# Mutating an antibody Fv against an N-acetyltransferase domain-containing protein

Our target is an N-acetyltransferase domain-containing protein: MQIQHQDDAQQGEFFILNDQGDRIAEFNYIWQGPEKFVANHTWVDDSLRGQGVARKLLDAAVEFARQKHVKIVPICSYVEVMFRRDKSLADVAA

We start from this Fv, its heavy chain (HC) and light chain (LC) each numbered sequentially: VH: QVQLVQSGAEVKKPGASVKVSCKAFGYTFTDNKIHWVRQAPGQGLEWVGWIFPLDGMTKYAQKFQGRVTMTRDTSISTAYMELSRLRSDDTAVYYCARDGIIEYGTGFDVWGQGTMVTVSS VL: DIQMTQSPSSVSASVGDRVTIACRASQDIEDGLNWYQQRPGKAPQLLIYAADNLESGVPSRFSGSGSGTDFTLTINSLQPEDFATYYCQQLLFDLATFGGGTKLEIK

Modelled complex:
């Protein structure tokens, strides 16, 4: 299961495709200036539930934010919950 | 004060469409998702979907996929939900609700007053 | 989709009673569970978010508990204004699901 990443300098996503090219997991974001991006949606298809896929998407986004020295605004419910429960993510929480 | 104000009641025939509006007051409209929830007479709450006004991104419950369209007009701080190919079991009160994100661990902290949509012959 | 099972579907109680309402998720939702009150003819109102946090203005006689799959709303010392329908709701992954509701009636 391979996480792919697209970013066009205005918005981006981390995502997983099935064999037919359909998205079956996604983490979407929008840049809000050079210092932060808004995480607006995290979704995992039912077929992948219970495998920690949402956390893997978050970890990829967190690593990206750390490398860019930016913060993540947790509009997405999943990201908001994880930021509240996992204080190791505090360095990227907006 | 933070408030969501919805358009008035609608009576429709089967096969028609309905478009309900939800105007936001007292906060920055693009900061929060707007969810739509319906409630058939005597029944519980049923989630329809959300729109994020900043970029217009939407997600819909599977049951409504293909029949619902959510849009917004940020210049007037208004969200819309359009439901097409109406049938009698679409008769319900339709609410818009703000997803409150001020503190982590959010919920629907502001609700519109509801819009009754009646579908009958 | 995550299923939310709420019990009981209705309960009769007297002013001053203690009432508990249960909500079970079909999958682990951590603490992503909210509770709403809906009075007849009114929109729902948020009572509790993140399982156990009272929304501003909610009386302290309301409390929530639980995590994972099993959650409880407790109302201590019922007041006349508490007779309403209560809904639990999960909001993980931005895909909301409501429980079926519990109607609380005066005995």
């Amino acid at each position: 299961m391979q996480i792919q990443h697209q970013d066009d300098a205005q918005q981006g996503e981390f995502f997983i495709l099935n064999d037919q090219g359909d998205r079956i997991a996604e983490f979407n974001y929008i840049w809000q200036g050079p210092e932060k991006f808004v995480a607006n949606h995290t979704w995992v298809d039912d077929s992948l539930r219970g495998q920690g896929v949402a956390r893997k998407l978050l970890d990829a986004a967190v690593e990206f934010a750390r490398q860019k020295h930016v913060k993540i605004v947790p509009i997405c419910s999943y990201v908001e919950v994880m930021f509240r429960r996992d204080k190791s993510l505090a360095d990227v929480a907006a | 004060q933070v408030q969501l104000v919805q358009s008035g009641a609608e009576v429709k025939k089967p096969g028609a469409s309905v478009k309900v509006s939800c105007k936001a007051f007292g906060y920055t409209f693009t900061d929060n998702k707007i969810h739509w929830v319906r409630q058939a007479p005597g029944q519980g709450l049923e989630w329809v979907g959300w729109i994020f006004p900043l970029d217009g991104m939407t997600k819909y419950a599977q049951k409504f996929q293909g029949r619902v369209t959510m849009t917004r007009d940020t210049s007037i701080s208004t969200a819309y939900m359009e439901l097409s190919r109406l049938r009698s079991d679409d008769t319900a009160v339709y609410y818009c609700a703000r997803d409150g994100i001020i503190e982590y661990g959010t919920g629907f902290d502001v609700w519109g007053q509801g819009t009754m949509v009646t579908v009958s012959s | 989709d995550i299923q939310m099972t709420q019990s009981p579907s209705s309960v009769s109680a007297s002013v001053g009673d203690r009432v508990t309402i249960a909500c079970r998720a079909s999958q682990d939702i951590e603490d992503g569970l909210n509770w709403y009150q809906q009075r007849p003819g009114k929109a729902p109102q948020l009572l509790i978010y993140a399982a156990d946090n009272l929304e501003s203005g909610v009386p302290s006689r309301f409390s929530g508990s639980g995590s994972g799959t099993d959650f409880t709303l407790t109302i201590n010392s019922l007041q006349p204004e508490d007779f309403a329908t209560y809904y639990c709701q999960q909001l993980l992954f931005d895909l909301a699901t409501f429980g079926g509701g519990t109607k609380l009636e005066i005995k």

Every structure and effect here is a model's prediction, untested by experiment.

## HC Y104S and LC F93G

We begin with HC Y104S and LC F93G. The tyrosine's backbone hydrogen-bonds to target R84, and the phenylalanine nestles among target T42, R49, A54 and Y78.

Per the model, the pair probably impairs recognition of the target. The mutant cannot be placed reliably. I suspect the missing phenylalanine ring, but the mutations aren't separated.

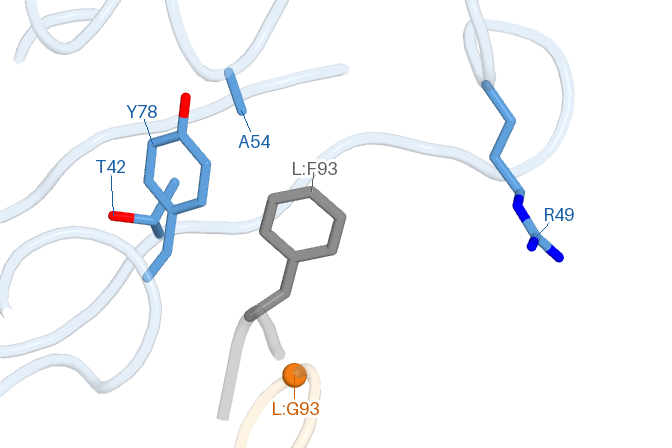
LC F93G beside target T42, R49, A54 and Y78, with the old residue gray, the new orange and the target blue. Here and below, any dashes link polar atoms that lie close in one sampled model; the text follows the consensus of the predictions, so the two can differ.

## HC K33L and HC Y104F

Now take HC K33L with HC Y104F. The lysine hydrogen-bonds to target N40's backbone and leans on I75; the tyrosine has its backbone bond to target R84.

This mutant shows poorer predicted binding. Its placement is uncertain. Leucine cannot donate lysine's hydrogen bond, though either mutation could be responsible.

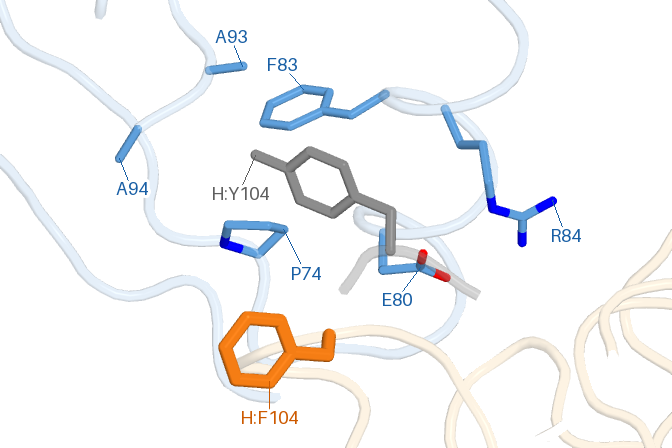
HC Y104F overlaid on the earlier pose, near target E80, F83 and R84.

## HC Y104V and HC G105Y

HC Y104V and HC G105Y change CDR-H3 neighbors whose backbones bond to target R84 and E80, respectively.

Here's my read on the pair: probably a loss in predicted affinity. No dependable complex emerges. Perhaps a branched valine and the loss of flexible glycine disturb the loop.

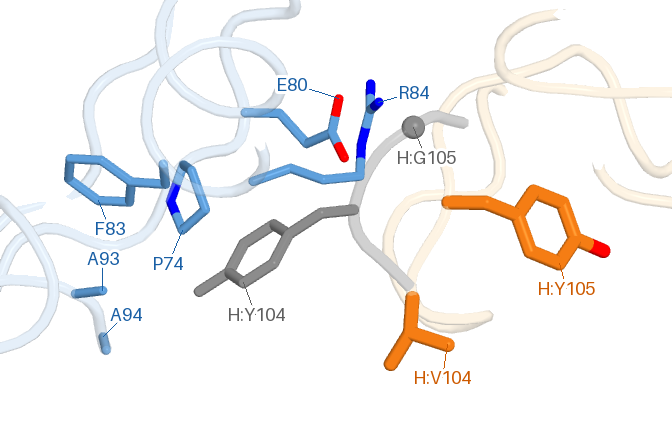
HC Y104V and G105Y overlaid on the earlier pose, near target P74, E80 and R84.

## HC F52S

HC F52S replaces a CDR-H2 ring lying against target V38, N40 and I75.

The predicted consequence is weakened binding. The model settles on no clear arrangement, but serine is presumably too small and polar to cover this largely hydrophobic patch.

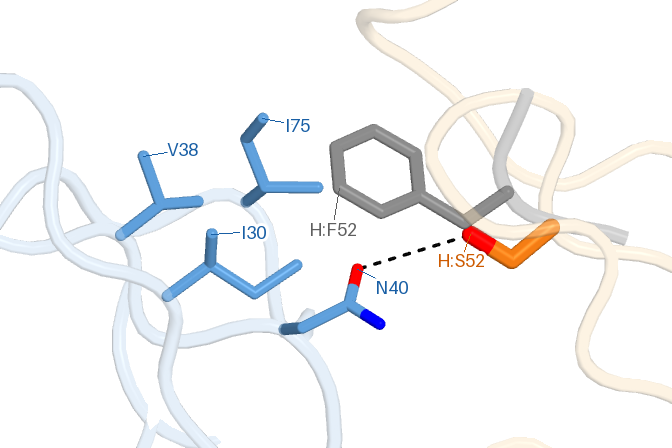
HC F52S with target I30, V38, N40 and I75.

## HC F52M and HC K59H

HC F52M replaces that same ring, while HC K59H changes a lysine that salt-bridges target E26 and touches H41.

Given both, the model expects diminished binding. With no trustworthy geometry, I can only suggest that losing the ring, the positive charge, or both is costly.

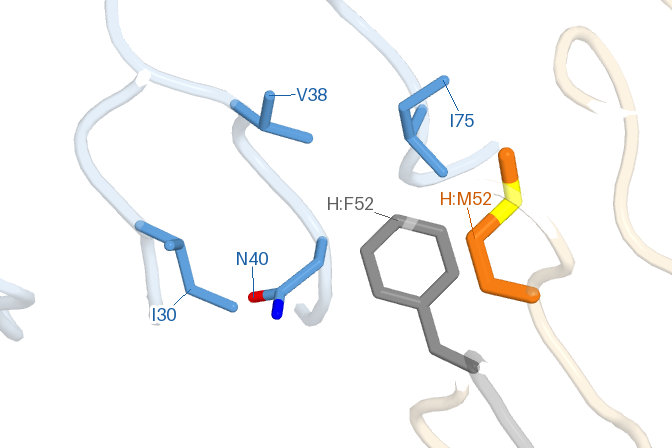
HC F52M with target I30, V38, N40 and I75.

## HC F52E and LC D94S

Next, HC F52E swaps the ring for an acid, alongside LC D94S. That aspartate touches target C76 and hydrogen-bonds to S77's backbone and side chain.

Per the model, these mutations probably impair recognition, so our working design is still the original. The new contacts are uncertain; a charge beside target V38 and I75 may hurt, as may shortening the aspartate.

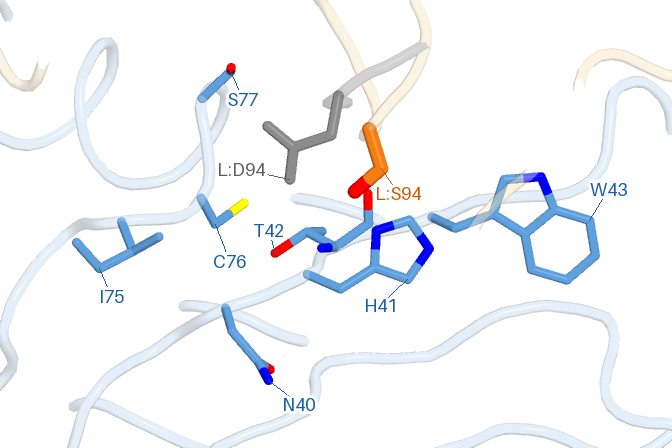
LC D94S overlaid on the earlier pose, near target I75, C76 and S77.

## LC G32I

LC G32I adds a side chain in CDR-L1, where glycine makes no consistent target contact.

The mutant shows far better predicted binding and becomes our working design. Isoleucine meets target S77, Y78 and V81, probably filling vacant space against that helix. Elsewhere, LC F93 adds contact with target W43 and a backbone bond to S77, and HC T106 reaches target S77, while LC L92 leaves target Y78.

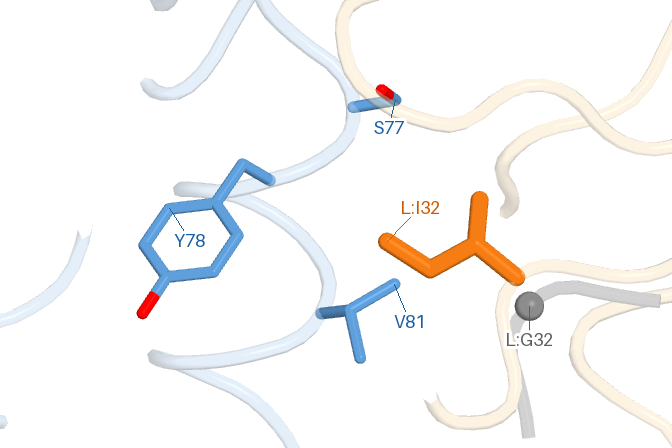
LC G32I with target S77, Y78 and V81.

## HC I101Y

HC I101Y enlarges a residue now touching target I75 and E80.

My read: probably no real difference in predicted affinity, so we keep isoleucine. Tyrosine retains both contacts and adds target P74. Touching more surface apparently isn't enough.

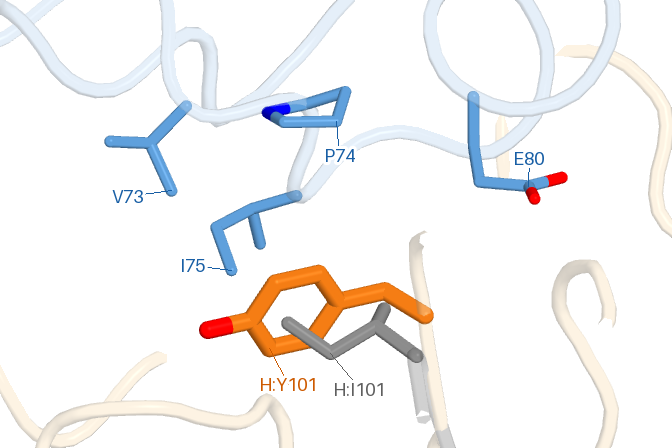
HC I101Y with target V73, P74, I75 and E80.

## HC F52Q

HC F52Q returns us to the ring, which now covers target I30, V38, N40 and I75.

The computed consequence is weakened binding. Glutamine touches and hydrogen-bonds only to target N40. HC L54 picks up target I30, but the losses include HC D55's bond to target N40 and HC K33's contact with target I75. A polar contact seems a poor exchange for hydrophobic coverage.

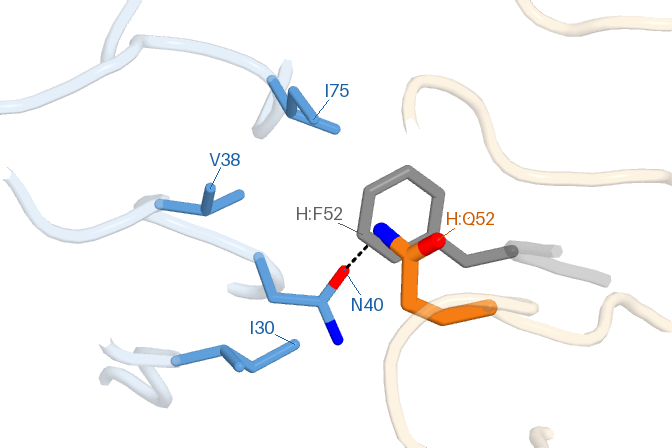
HC F52Q with target I30, V38, N40 and I75.

## HC K33L

Here is HC K33L alone, replacing the lysine that engages target I75 and N40's backbone.

Given this mutation, the model expects greatly diminished binding. It finds no convincing docking. Leucine offers hydrocarbon without an amino group, suggesting that lysine's charged, hydrogen-bonding tip matters.

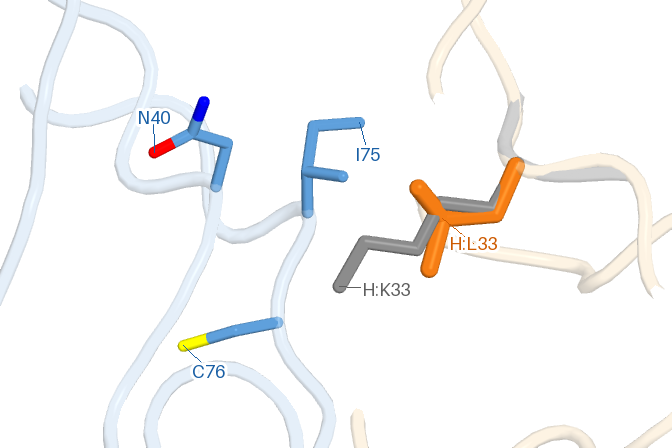
HC K33L overlaid on the earlier pose, near target N40, I75 and C76.

## HC D55H

HC D55H changes an aspartate that rests against target I30 and hydrogen-bonds to N40.

Per the model, this probably impairs recognition severely. Histidine holds no lasting contact, and HC M57, I101 and T106 lose target H41, I75 and E80, respectively. I infer that the aspartate helps seat the heavy chain.

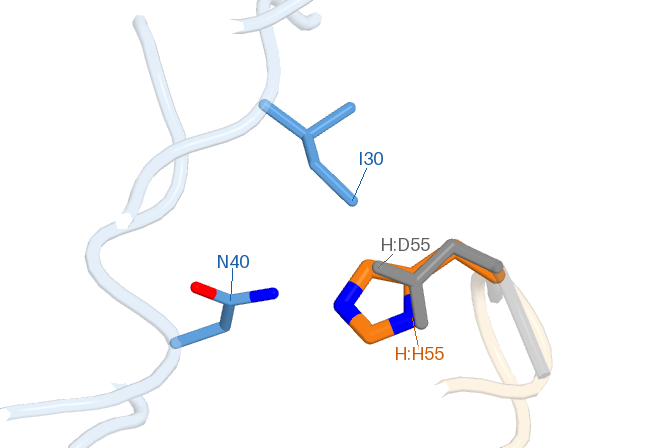
HC D55H with target I30 and N40.

## HC F52M and LC N53L

Now HC F52M comes with LC N53L. The ring covers target I30, V38, N40 and I75; the asparagine just grazes target R84.

This mutant shows poorer modelled binding. Methionine keeps only target N40, and leucine finds no stable partner. As with glutamine, HC K33 loses target I75 and HC D55 its hydrogen bond, which points toward the missing ring without isolating it.

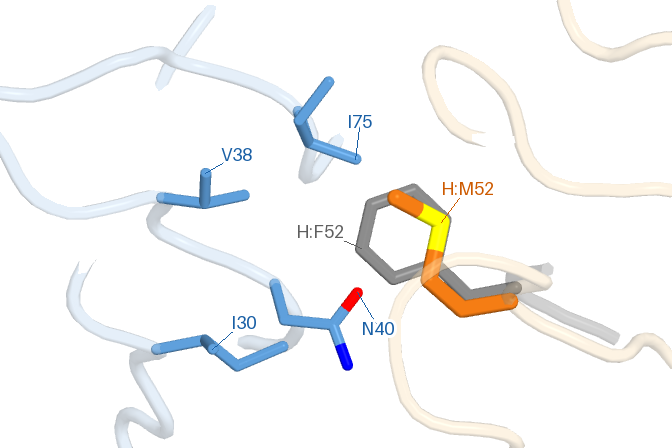
HC F52M with target I30, V38, N40 and I75.

## HC D99R and HC I101Y

Consider HC D99R with HC I101Y. The aspartate has no regular target partner; the isoleucine touches target I75 and E80.

Here's my read: probably a gain in predicted affinity, and both join the working design. Arginine hydrogen-bonds to target I75's backbone and touches S77, while tyrosine stays on I75. HC K59's salt bridge and an LC D94 bond to target S77 drop out. Since tyrosine alone changed little, arginine's reach likely drives the gain, possibly with tyrosine's help.

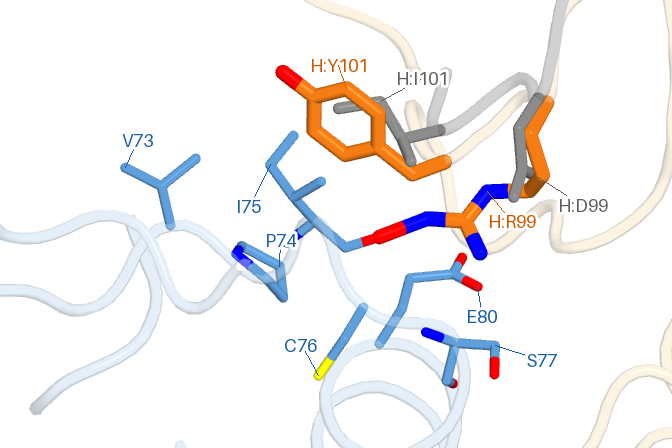
HC D99R and I101Y near target P74, I75, S77 and E80.

## HC K33F

HC K33F puts a ring where lysine touches target I75 and bonds to N40's backbone.

The predicted consequence is sharply weakened binding. Phenylalanine keeps target I75 but cannot make the bond, and HC K59 loses target H41. Hydrophobic contact alone appears insufficient here.

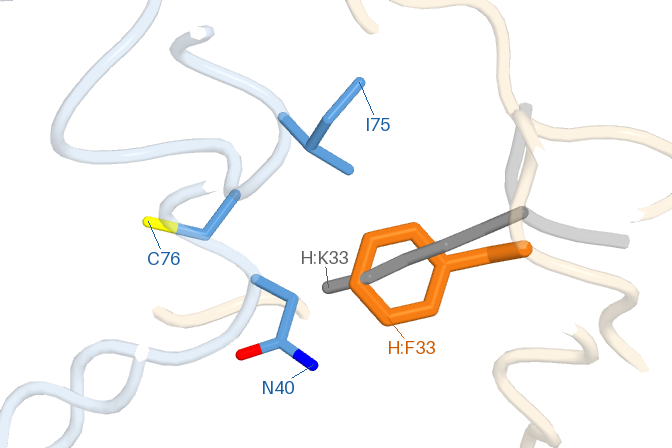
HC K33F with target N40, I75 and C76.

## HC K33F and HC L54Y

HC K33F replaces that lysine again, now with HC L54Y, where leucine touches target V38.

Given the pair, the model expects greatly diminished binding. Phenylalanine meets target I75 and tyrosine meets I30, while HC K59 loses target H41 and LC I32 loses target Y78. The extra ring apparently cannot make up for the missing lysine.

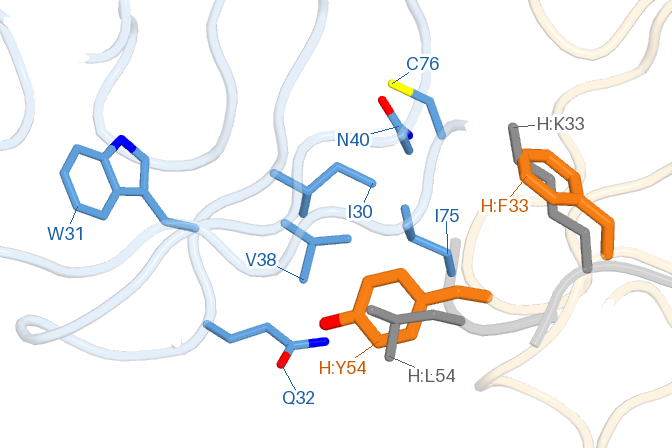
HC K33F and L54Y near target I30, V38, N40 and I75.

## HC M57E and HC Y104F

Next come HC M57E and HC Y104F. The methionine lies against target H41; the tyrosine by now has no persistent contact.

Per the model, the pair probably impairs recognition. Glutamate trades target H41 for a hydrogen bond to N40, and phenylalanine remains unengaged. Lost packing is my guess, though I can't exclude the other mutation.

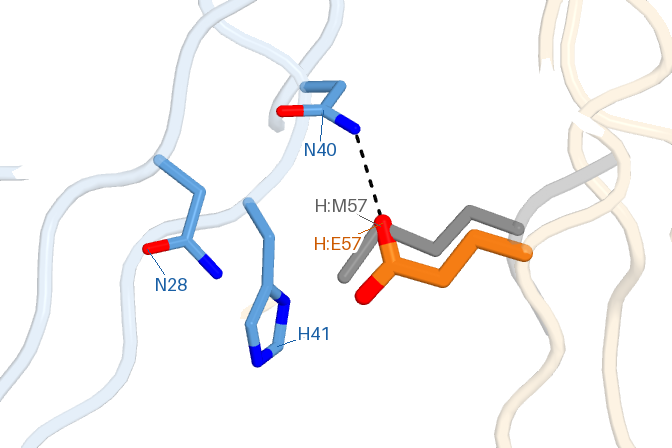
HC M57E with target N28, N40 and H41.

## HC K33N

HC K33N puts a shorter, polar residue where lysine reaches target N40 and I75.

The mutant shows poorer predicted binding. Asparagine merely brushes target I75 and misses the backbone bond. Taken with leucine and phenylalanine, this suggests that the position needs both reach and a hydrogen-bond donor.

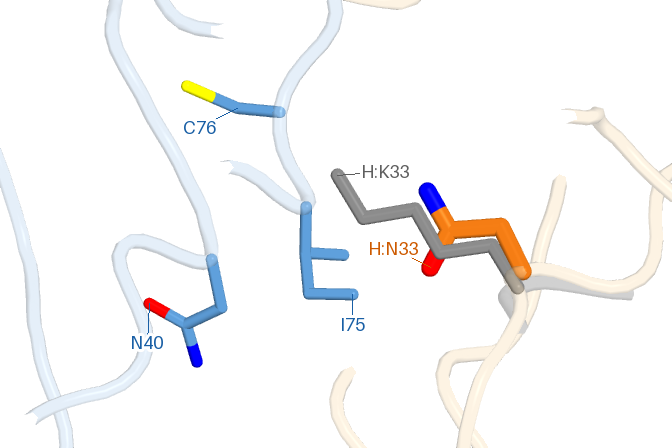
HC K33N with target N40, I75 and C76.

## HC I102R and LC D31E

Now take HC I102R with LC D31E. The isoleucine makes no sustained contact; the aspartate touches and salt-bridges target R85.

My read: probably a gain in predicted affinity, and we keep both. HC R102 bonds through its backbone to target E80 and R84, and also hydrogen-bonds to target A94's backbone. Glutamate preserves the salt bridge, while neighboring LC E30 gains target Y78 and a backbone bond to R85. LC D94 loses target C76. Either mutation, or both, could explain the gain.

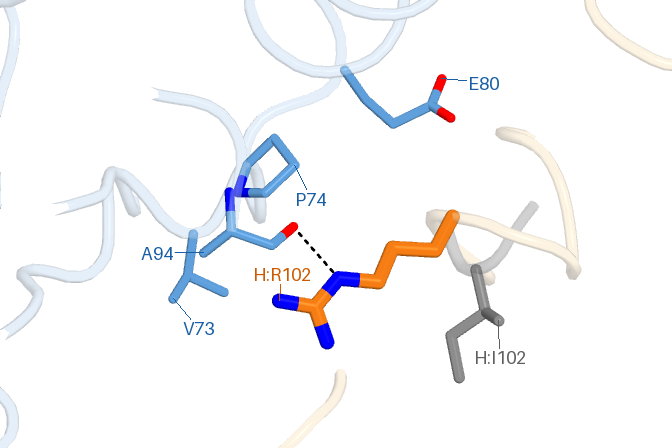
HC I102R with target V73, P74, E80 and A94.

## The resulting design

Our best design carries HC D99R, I101Y and I102R with LC D31E and G32I. It is predicted to bind far better than the start, with a confidently modelled interface.

Here is its sequence: VH: QVQLVQSGAEVKKPGASVKVSCKAFGYTFTDNKIHWVRQAPGQGLEWVGWIFPLDGMTKYAQKFQGRVTMTRDTSISTAYMELSRLRSDDTAVYYCARRGYREYGTGFDVWGQGTMVTVSS VL: DIQMTQSPSSVSASVGDRVTIACRASQDIEEILNWYQQRPGKAPQLLIYAADNLESGVPSRFSGSGSGTDFTLTINSLQPEDFATYYCQQLLFDLATFGGGTKLEIK

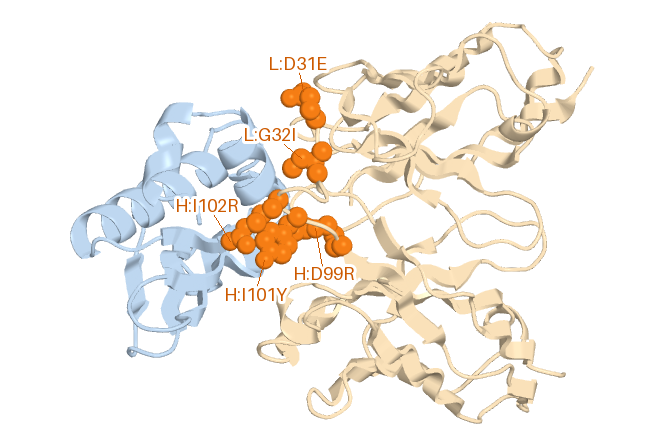
The final complex, with the target pale blue, the binder pale orange and mutated side chains as orange spheres.

## What this target wants

Around target N40 and I75, the predictions favor a long donor at HC K33, an aromatic ring at HC F52 and a compact acceptor at HC D55. Beside them, HC M57 and K59 cover target H41, with the lysine again pairing with target E26.

Along the target's S77 to R85 stretch, they favor a hydrophobic side chain at LC I32, the clearest single gain. The best design also keeps an acid at LC 31 facing target R85, LC D94 at target S77, and the broadly engaged ring of LC F93. In CDR-H3, arginines at HC 99 and 102 reach the target's backbone, though each arrives in a paired mutant.

So the predictions argue against replacing HC K33, F52 or D55, or trading hydrophobic coverage for a lone hydrogen bond. They favor building from idle positions: every improved mutant includes a residue that goes from no stable contact to engaging the target.